The target is a Bacillus acetyltransferase (GNAT) family protein.

Target sequence: MYFCECLNDSNLPSTPIHETIKLASLDDIERIMKLRSDIAEFPAANESEKMLRQAIETNTGRTYYIEKDGAIIASSSTSAENSLSAMVVGVCTHPNHRGNGYASLILQKMIQDFTNEGRTLCLFYNNPAAGRIYKRLGFKDIGMWTMYR

Starting minibinder sequence: QTFYFKTVKEGAQYAVRELNSLGFDVTEEDFPVPEDEDYDDDDIFYFYILPIIQKLALKLLMYKRLN

In silico complex, binder last:
């Protein structure tokens, strides 16, 4: 896995984000889990919901989302938040809404917020195409992590 | 960085040793382990191993920036 960081918002477009991007509360968990259930890459729903609830309750992870017609159609979360940084996880867009740049817009909002807080966003990626998207937003590779089972 | 995660417990023990060798004060209780349930291997990785890796990576980055 490539490990990358985004230190600031200097690569972001100067124009305002044209979508309304909301921060999840506990009341939004059910709708987030509905989105994730329609995406094949997400694991078992019971453990996902437990992690999401715990992250919100303990302030160790935030979830940002876009909704259309009352349904959450794209989201991205943080995990392992500390005083200096947070990990971007769970970047997804509903299959019927892909190709509209929603994930990129959510990531832009997250970069703005964490930069204003003086914190770094980090992530792991394997897919070079995803890496190009993150680098366009200002993420830079800072290492390689190899896991051995 | 290379990590050996044969079990969730061993992964947590590795993270504790690495961080505490640098002056952090963490314990294995900071890293959840699965109950005695039969989990799928991908679920074990996503819910238990990956969170260890994420927390370890960000704490190592914090150490690097402060030193």
């Amino acid at each position: 896995m490539y490990f990358c960081e985004c230190l600031n918002d200097s690569n972001l477009p100067s124009t305002p984000i044209h979508e309304t991007i909301k921060l999840a509360s506990l009341d939004d968990i059910e709708r987030i889990m509905k989105l994730r259930s329609d995406i094949a890459e997400f694991p078992a729903a019971n453990e996902s919901e437990k992690m999401l609830r715990q992250a919100i309750e303990t302030n160790t992870g935030r979830t940002y989302y876009i909704e259309k017609d009352g349904a959450i159609i794209a989201s991205s979360s943080t995990s392992a938040e500390n005083s200096l940084s947070a990990m971007v996880v769970g970047v997804c867009t509903h299959p019927n809404h892909r190709g509209n740049g929603y994930a990129s817009l959510i990531l832009q909002k997250m970069i703005q917020d964490f930069t204003n807080e003086g914190r770094t966003l980090c992530l792991f990626y394997n897919n070079p195409a995803a890496g190009r998207i993150y680098k366009r937003l200002g993420f830079k590779d800072i290492g390689m992590w190899t896991m051995y089972r | 960085q290379t990590f050996y995660f044969k079990t969730v417990k061993e992964g947590a023990q590795y993270a504790v040793r690495e961080l505490n060798s640098l002056g952090f004060d963490v314990t294995e209780e900071d890293f959840p382990v699965p109950e005695d349930e039969d989990y799928d291997d991908d679920d074990i990785f996503y819910f238990y191993i990956l969170p260890i890796i994420q927390k370890l990576a960000l704490k190592l980055l914090m150490y690097k920036r402060l030193n």

All structures and binding effects are predictions from modelled interfaces, not measurements.

## Variant 1

With phenylalanine 47 to valine, leucine 56 to arginine and methionine 62 to glutamine, the binder is predicted to bind far less tightly than the starting design, which remains the template. The original residues contact target Met51, Trp145 and Leu84, respectively, among others. Lost hydrophobic packing is plausible, but the variant cannot be placed reliably and no replacement is isolated.

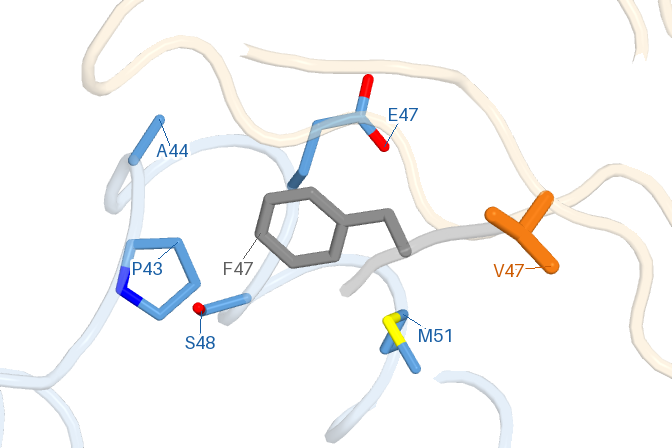
Phenylalanine 47 to valine, overlaid on the template's pose, with the old side chain gray, the new orange, and target Pro43, Glu47 and Met51 blue. Dashes in these pictures mark polar contacts in a single prediction; a bond that most other predictions lack is treated as absent in the text.

## Variant 2

With isoleucine 53 to phenylalanine, predicted binding suffers. Binder Ile53 rests against target Phe124, Trp145 and Met147, whereas the ring keeps only the last two. The branched side chain probably fits this surface better.

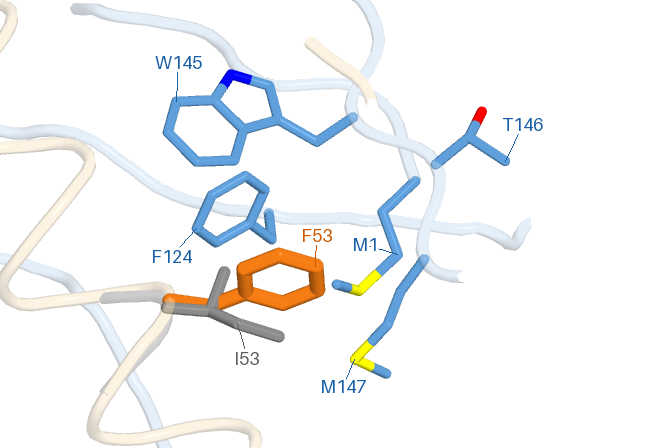
Isoleucine 53 to phenylalanine beside target Phe124, Trp145 and Met147.

## Variant 3

After leucine 56 to valine, computed binding stays about level. The shorter side chain only grazes target Trp145, suggesting that leucine's fuller contact contributes little. The template keeps leucine.

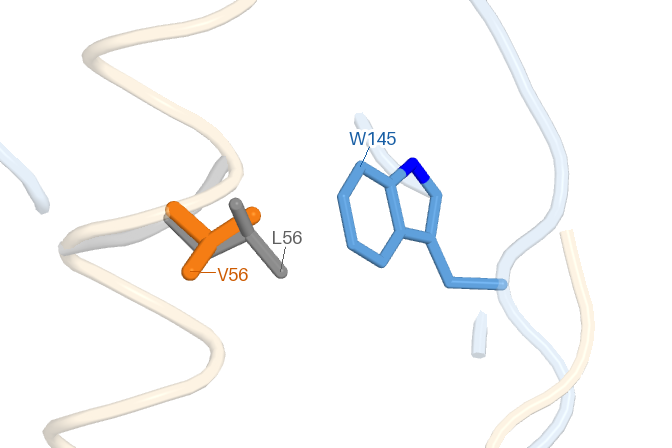
Leucine 56 to valine beside target Trp145.

## Variant 4

The variant combining glutamine 1 to methionine and glutamine 54 to serine shows improved predicted binding and becomes the template. Binder residue 1 keeps its backbone hydrogen bonds to target Met144 and Thr146 and its contact with target Trp145. Binder residue 54 still touches target Met87 but loses a hydrogen bond to target Ser79. Nonpolar methionine may suit the tryptophan ring better, although the contacts alone do not explain the gain.

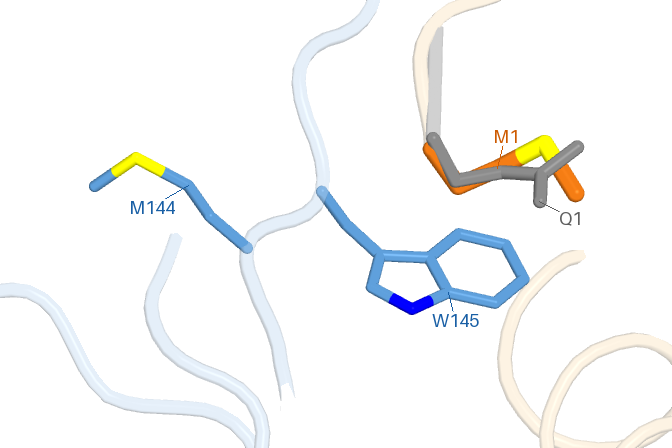
Glutamine 1 to methionine beside target Met144 and Trp145.

## Variant 5

With aspartate 42 to threonine and leucine 58 to isoleucine, the binder's modelled hold is about the same, and neither is kept. Binder Thr42 brushes target Arg149, while binder Ile58 loses target Ser85 but retains target Ala80, Ala86, Met87 and Cys122. This pocket appears to tolerate a similar aliphatic residue.

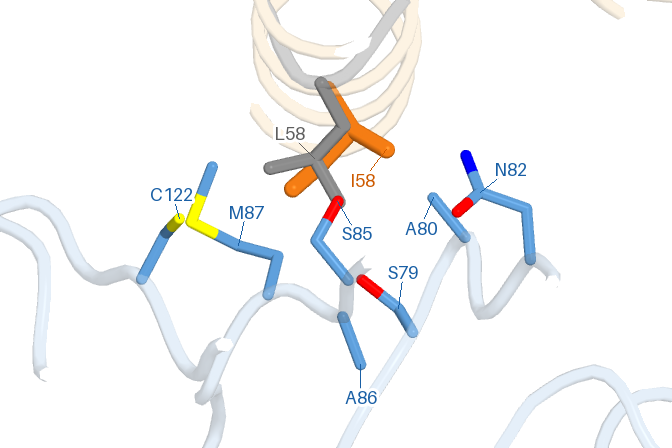
Leucine 58 to isoleucine among target Ala80, Ser85, Met87 and Cys122.

## Variant 6

For phenylalanine 47 to tryptophan, arginine 65 to histidine and leucine 66 to methionine, predicted affinity is down. Binder residue 47 loses target Ala44 and Glu47, and residue 66 leaves target Leu84. Binder His65 lacks arginine's salt bridge to target Glu5 and hydrogen bond to target Thr120, probably because histidine is shorter and mostly neutral. Any of these losses could contribute.

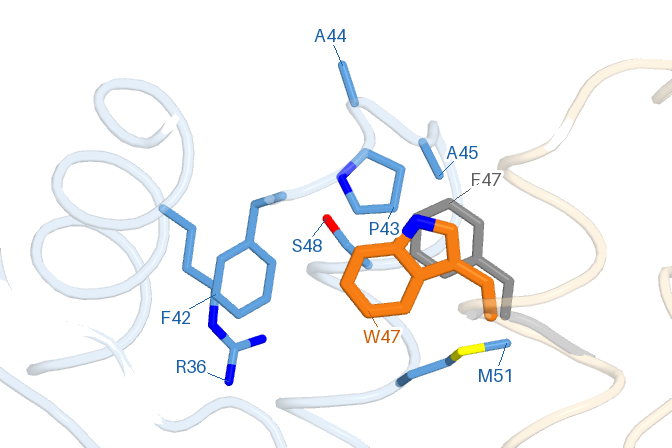
Phenylalanine 47 to tryptophan near target Pro43, Ala44, Ser48 and Met51.

## Variant 7

The aspartate 41 to glutamine variant is predicted to bind about as tightly as the template, which stands. This binder loop position loses its salt bridge to target Arg149, so that pairing seems dispensable.

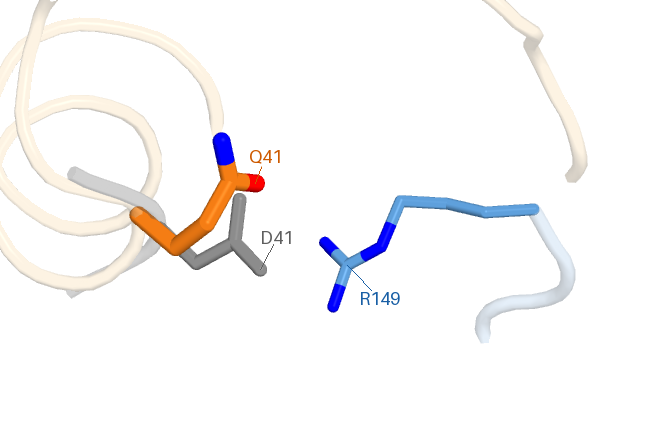
Aspartate 41 to glutamine near target Arg149.

## Variant 8

When isoleucine 53 to phenylalanine is made on the current template, predicted binding suffers greatly. No dependable arrangement emerges for the complex. As in variant 2, the rigid ring may fit poorly where isoleucine meets target Phe124, Trp145 and Met147.

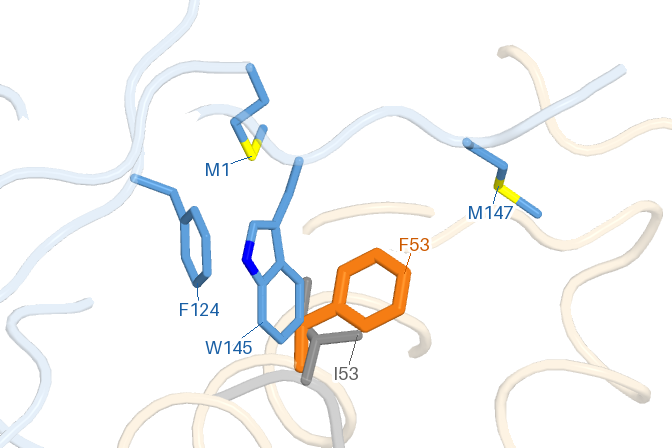
Isoleucine 53 to phenylalanine near target Met1, Phe124, Trp145 and Met147.

## Variant 9

After methionine 1 to tryptophan and aspartate 41 to isoleucine, computed binding goes down. Binder Trp1 keeps methionine's contacts, while binder Ile41 trades the salt bridge with target Arg149 for packing. Since variant 7 tolerates losing that bridge, the cost may lie in either new side chain, or in packing lost elsewhere at target Ala44 and Thr120.

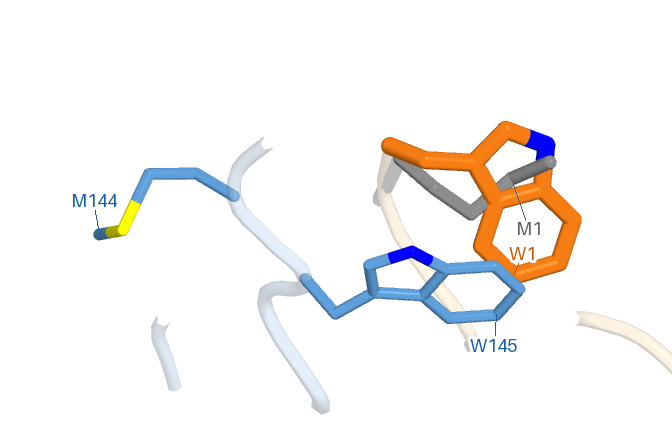
Methionine 1 to tryptophan beside target Met144 and Trp145.

## Variant 10

The variant with aspartate 43 to glutamate, leucine 56 to tyrosine and arginine 65 to lysine shows severely impaired predicted binding. Its position on the target is uncertain. Lysine may fail to engage both target Glu5 and Thr120 as arginine's broader head does, or tyrosine may crowd target Trp145.

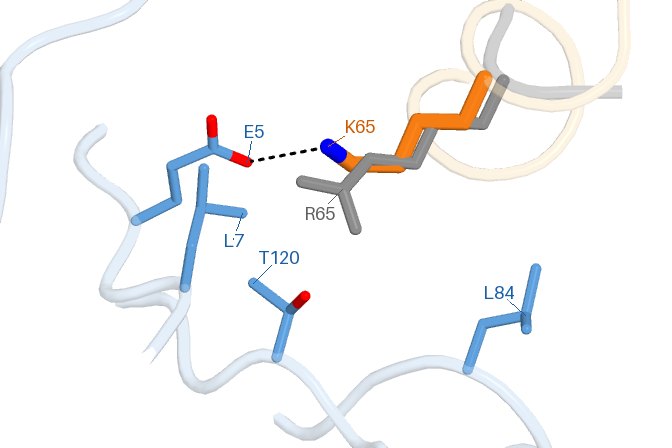
Arginine 65 to lysine near target Glu5, Leu7, Leu84 and Thr120.

## Variant 11

With phenylalanine 3 to leucine, the binder's hold is expected to tighten, and this variant becomes the template. Binder Leu3 retains backbone hydrogen bonds to target Thr146 and Tyr148 and contact with target Trp145, but gives up target Met147. Elsewhere, binder Leu58 now reaches target Phe3. A smaller strand residue may let the helix settle better.

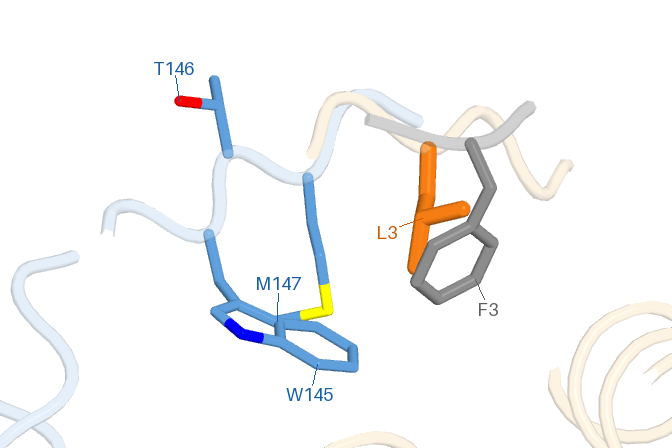
Phenylalanine 3 to leucine beside target Trp145, Thr146 and Met147.

## Variant 12

For leucine 58 to tyrosine with leucine 66 to isoleucine, predicted affinity falls sharply. In the template, binder Leu58 sits among target Phe3, Ala80, Ser85, Ala86, Met87 and Cys122, and binder Leu66 touches target Leu84. Tyrosine may overfill the pocket, but the variant has no trustworthy placement and either replacement could matter.

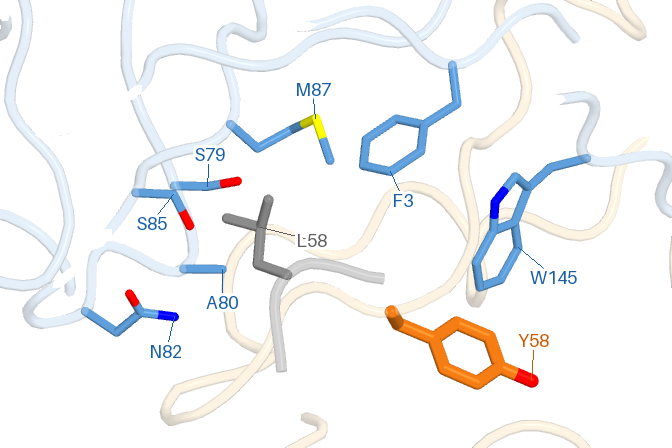
Leucine 58 to tyrosine, overlaid on the template's pose, among target Phe3, Ala80 and Met87.

## Variant 13

The variant with lysine 6 to tyrosine and leucine 58 to phenylalanine is predicted to bind far less tightly than the template. The complex is again poorly defined. Binder Lys6 only skims target Arg149, so aromatic bulk at binder position 58 is the likelier cause, though it is not tested alone.

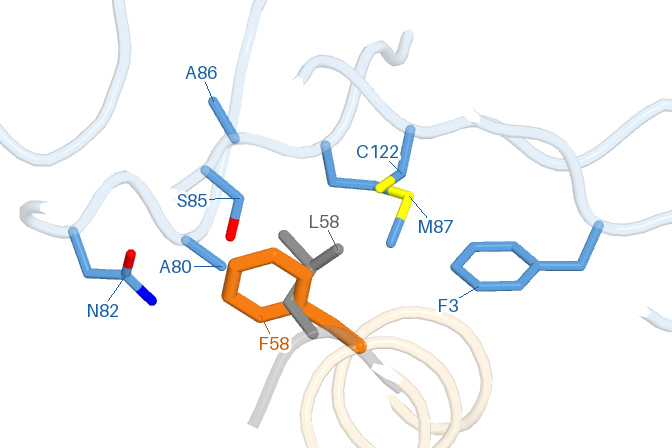
Leucine 58 to phenylalanine among target Phe3, Ala80, Met87 and Cys122.

## Variant 14

With tyrosine 4 to asparagine, tyrosine 39 to glutamate and proline 51 to alanine, predicted binding improves, and all three enter the template. They keep their respective partners, target Tyr148, Arg149 and Met51. Elsewhere, binder Pro32 and Ile44 gain contact with target Met51 and Glu47, binder Glu35 forms a salt bridge with target Lys50, and binder Phe47 leaves target Pro43. Removing a helical proline may relieve strain, but the credit cannot be divided.

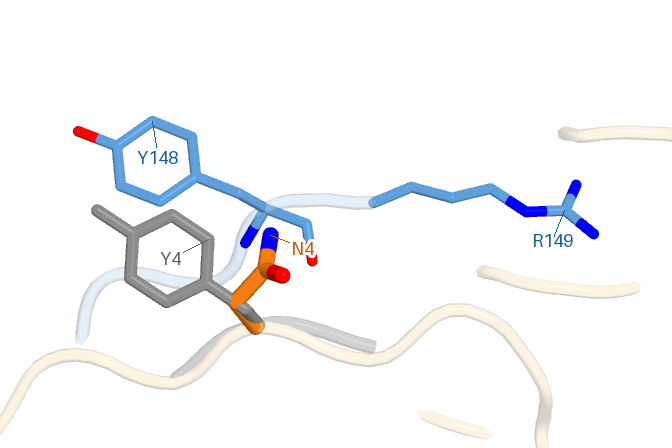
Tyrosine 4 to asparagine beside target Tyr148 and Arg149.

## Variant 15

After aspartate 42 to glutamate, tyrosine 46 to arginine and isoleucine 49 to methionine, computed binding hardly moves, and none is kept. Binder Glu42 preserves a salt bridge to target Arg149, and binder Met49 still meets target Met147. Binder Arg46 lacks tyrosine's hydrogen bond to the target Arg149 backbone, apparently at little net cost.

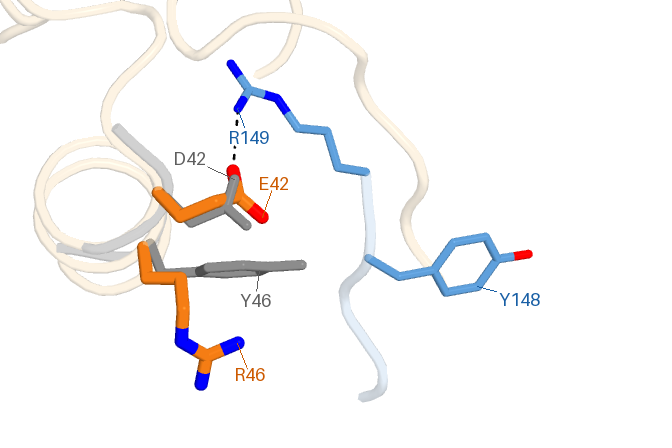
Aspartate 42 to glutamate and tyrosine 46 to arginine near target Tyr148 and Arg149.

## Variant 16

The serine 54 to glutamine variant is essentially unchanged in predicted binding, so serine stays. Glutamine touches target Phe124 as well as Met87, without recovering the hydrogen bond to target Ser79. This reversal hints that binder Met1 underlies the gain in variant 4, although the template has since changed.

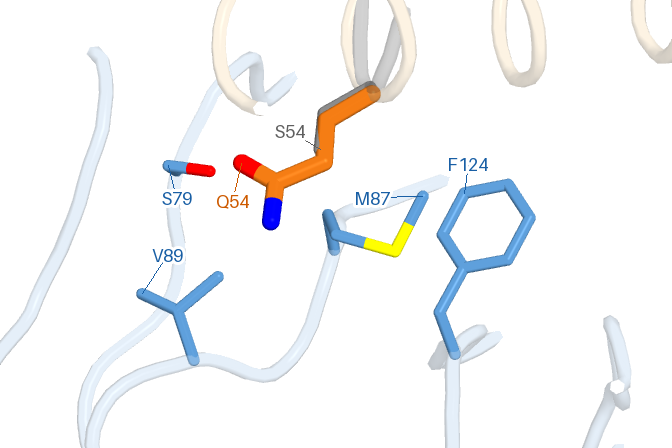
Serine 54 to glutamine near target Ser79, Met87 and Phe124.

## Variant 17

With aspartate 42 to glutamate, aspartate 43 to glutamate and serine 54 to glutamine, the binder's modelled hold stays similar, and the template stands. Binder Glu43 keeps target Pro43, and binder Gln54 again adds target Phe124. The salt bridges from binder residues 42 and 35 to target Arg149 and Lys50 disappear, suggesting that neither is essential.

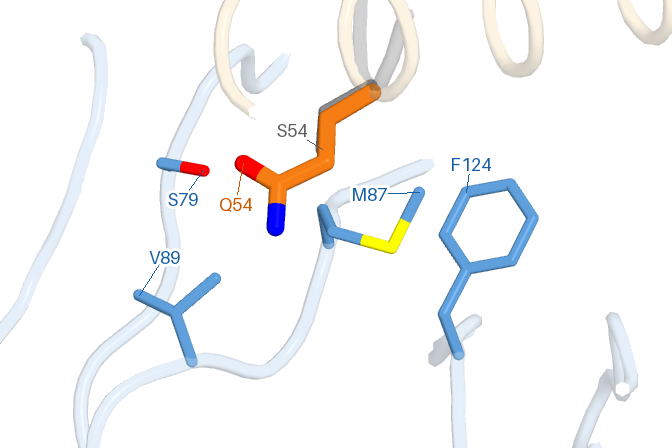
Serine 54 to glutamine beside target Met87, Val89 and Phe124.

## Variant 18

For aspartate 43 to glutamate alone, predicted affinity is roughly flat, and aspartate stays. Both acidic side chains lie against target Pro43. This tolerance points toward the other replacements in variant 10 as the source of its decline.

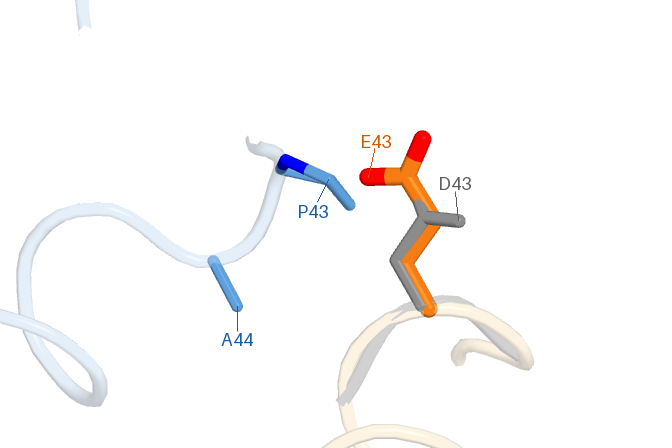
Aspartate 43 to glutamate beside target Pro43 and Ala44.

## Variant 19

The leucine 56 to isoleucine variant is predicted to bind about as tightly as the template and is not carried forward. Either isomer offers target Trp145 a nonpolar surface. Contacts elsewhere with target Lys50, Met51 and Ala80 lapse without evident cost.

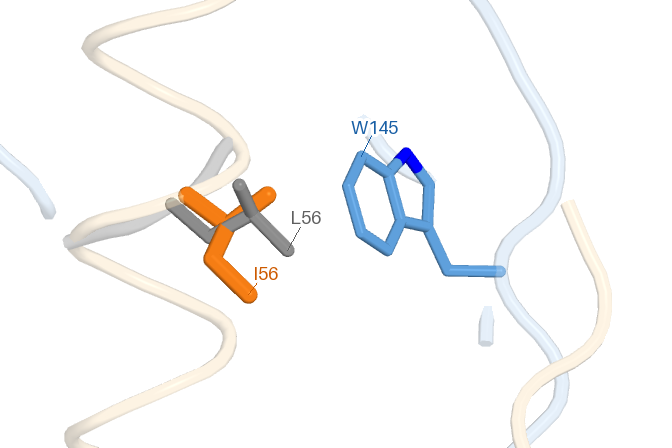
Leucine 56 to isoleucine beside target Trp145.

## Final design and target preferences

Variant 14 is the best design, with predicted binding far better than the start. It carries glutamine 1 to methionine, phenylalanine 3 to leucine, tyrosine 4 to asparagine, tyrosine 39 to glutamate, proline 51 to alanine and glutamine 54 to serine.

Final sequence: MTLNFKTVKEGAQYAVRELNSLGFDVTEEDFPVPEDEDEDDDDIFYFYILAIISKLALKLLMYKRLN

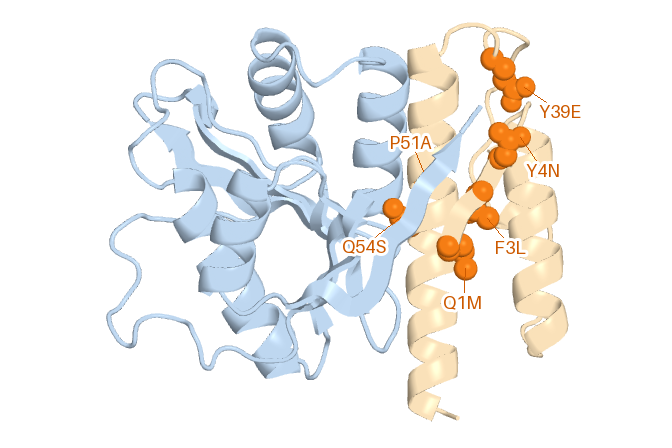
The final complex, with the target pale blue, the binder pale orange and side chains that differ from the start as orange spheres.

The predictions favor a binder strand whose residues 1, 3 and 5 pair with the backbone of target Met144, Thr146 and Tyr148. Leucine is preferred to phenylalanine at binder position 3, and methionine probably helps at position 1.

Along the binder helix, they favor aliphatic side chains: isoleucine at 53 against target Phe124, Trp145 and Met147, and leucine or isoleucine at 58 among target Ala80, Met87 and Cys122. Position 56 accepts leucine, isoleucine or valine. Binder Phe47 near target Met51, binder Met62 and Leu66 on target Leu84, and binder Arg65 at target Glu5 and Thr120 appear worth keeping, as does binder Ala51, though each is tested only in combination.

The clearest features to avoid are phenylalanine at binder position 53 and, probably, aromatic rings at 58. Individual salt bridges to target Lys50 and Arg149 seem to matter less to predicted binding than nonpolar side chains of suitable size.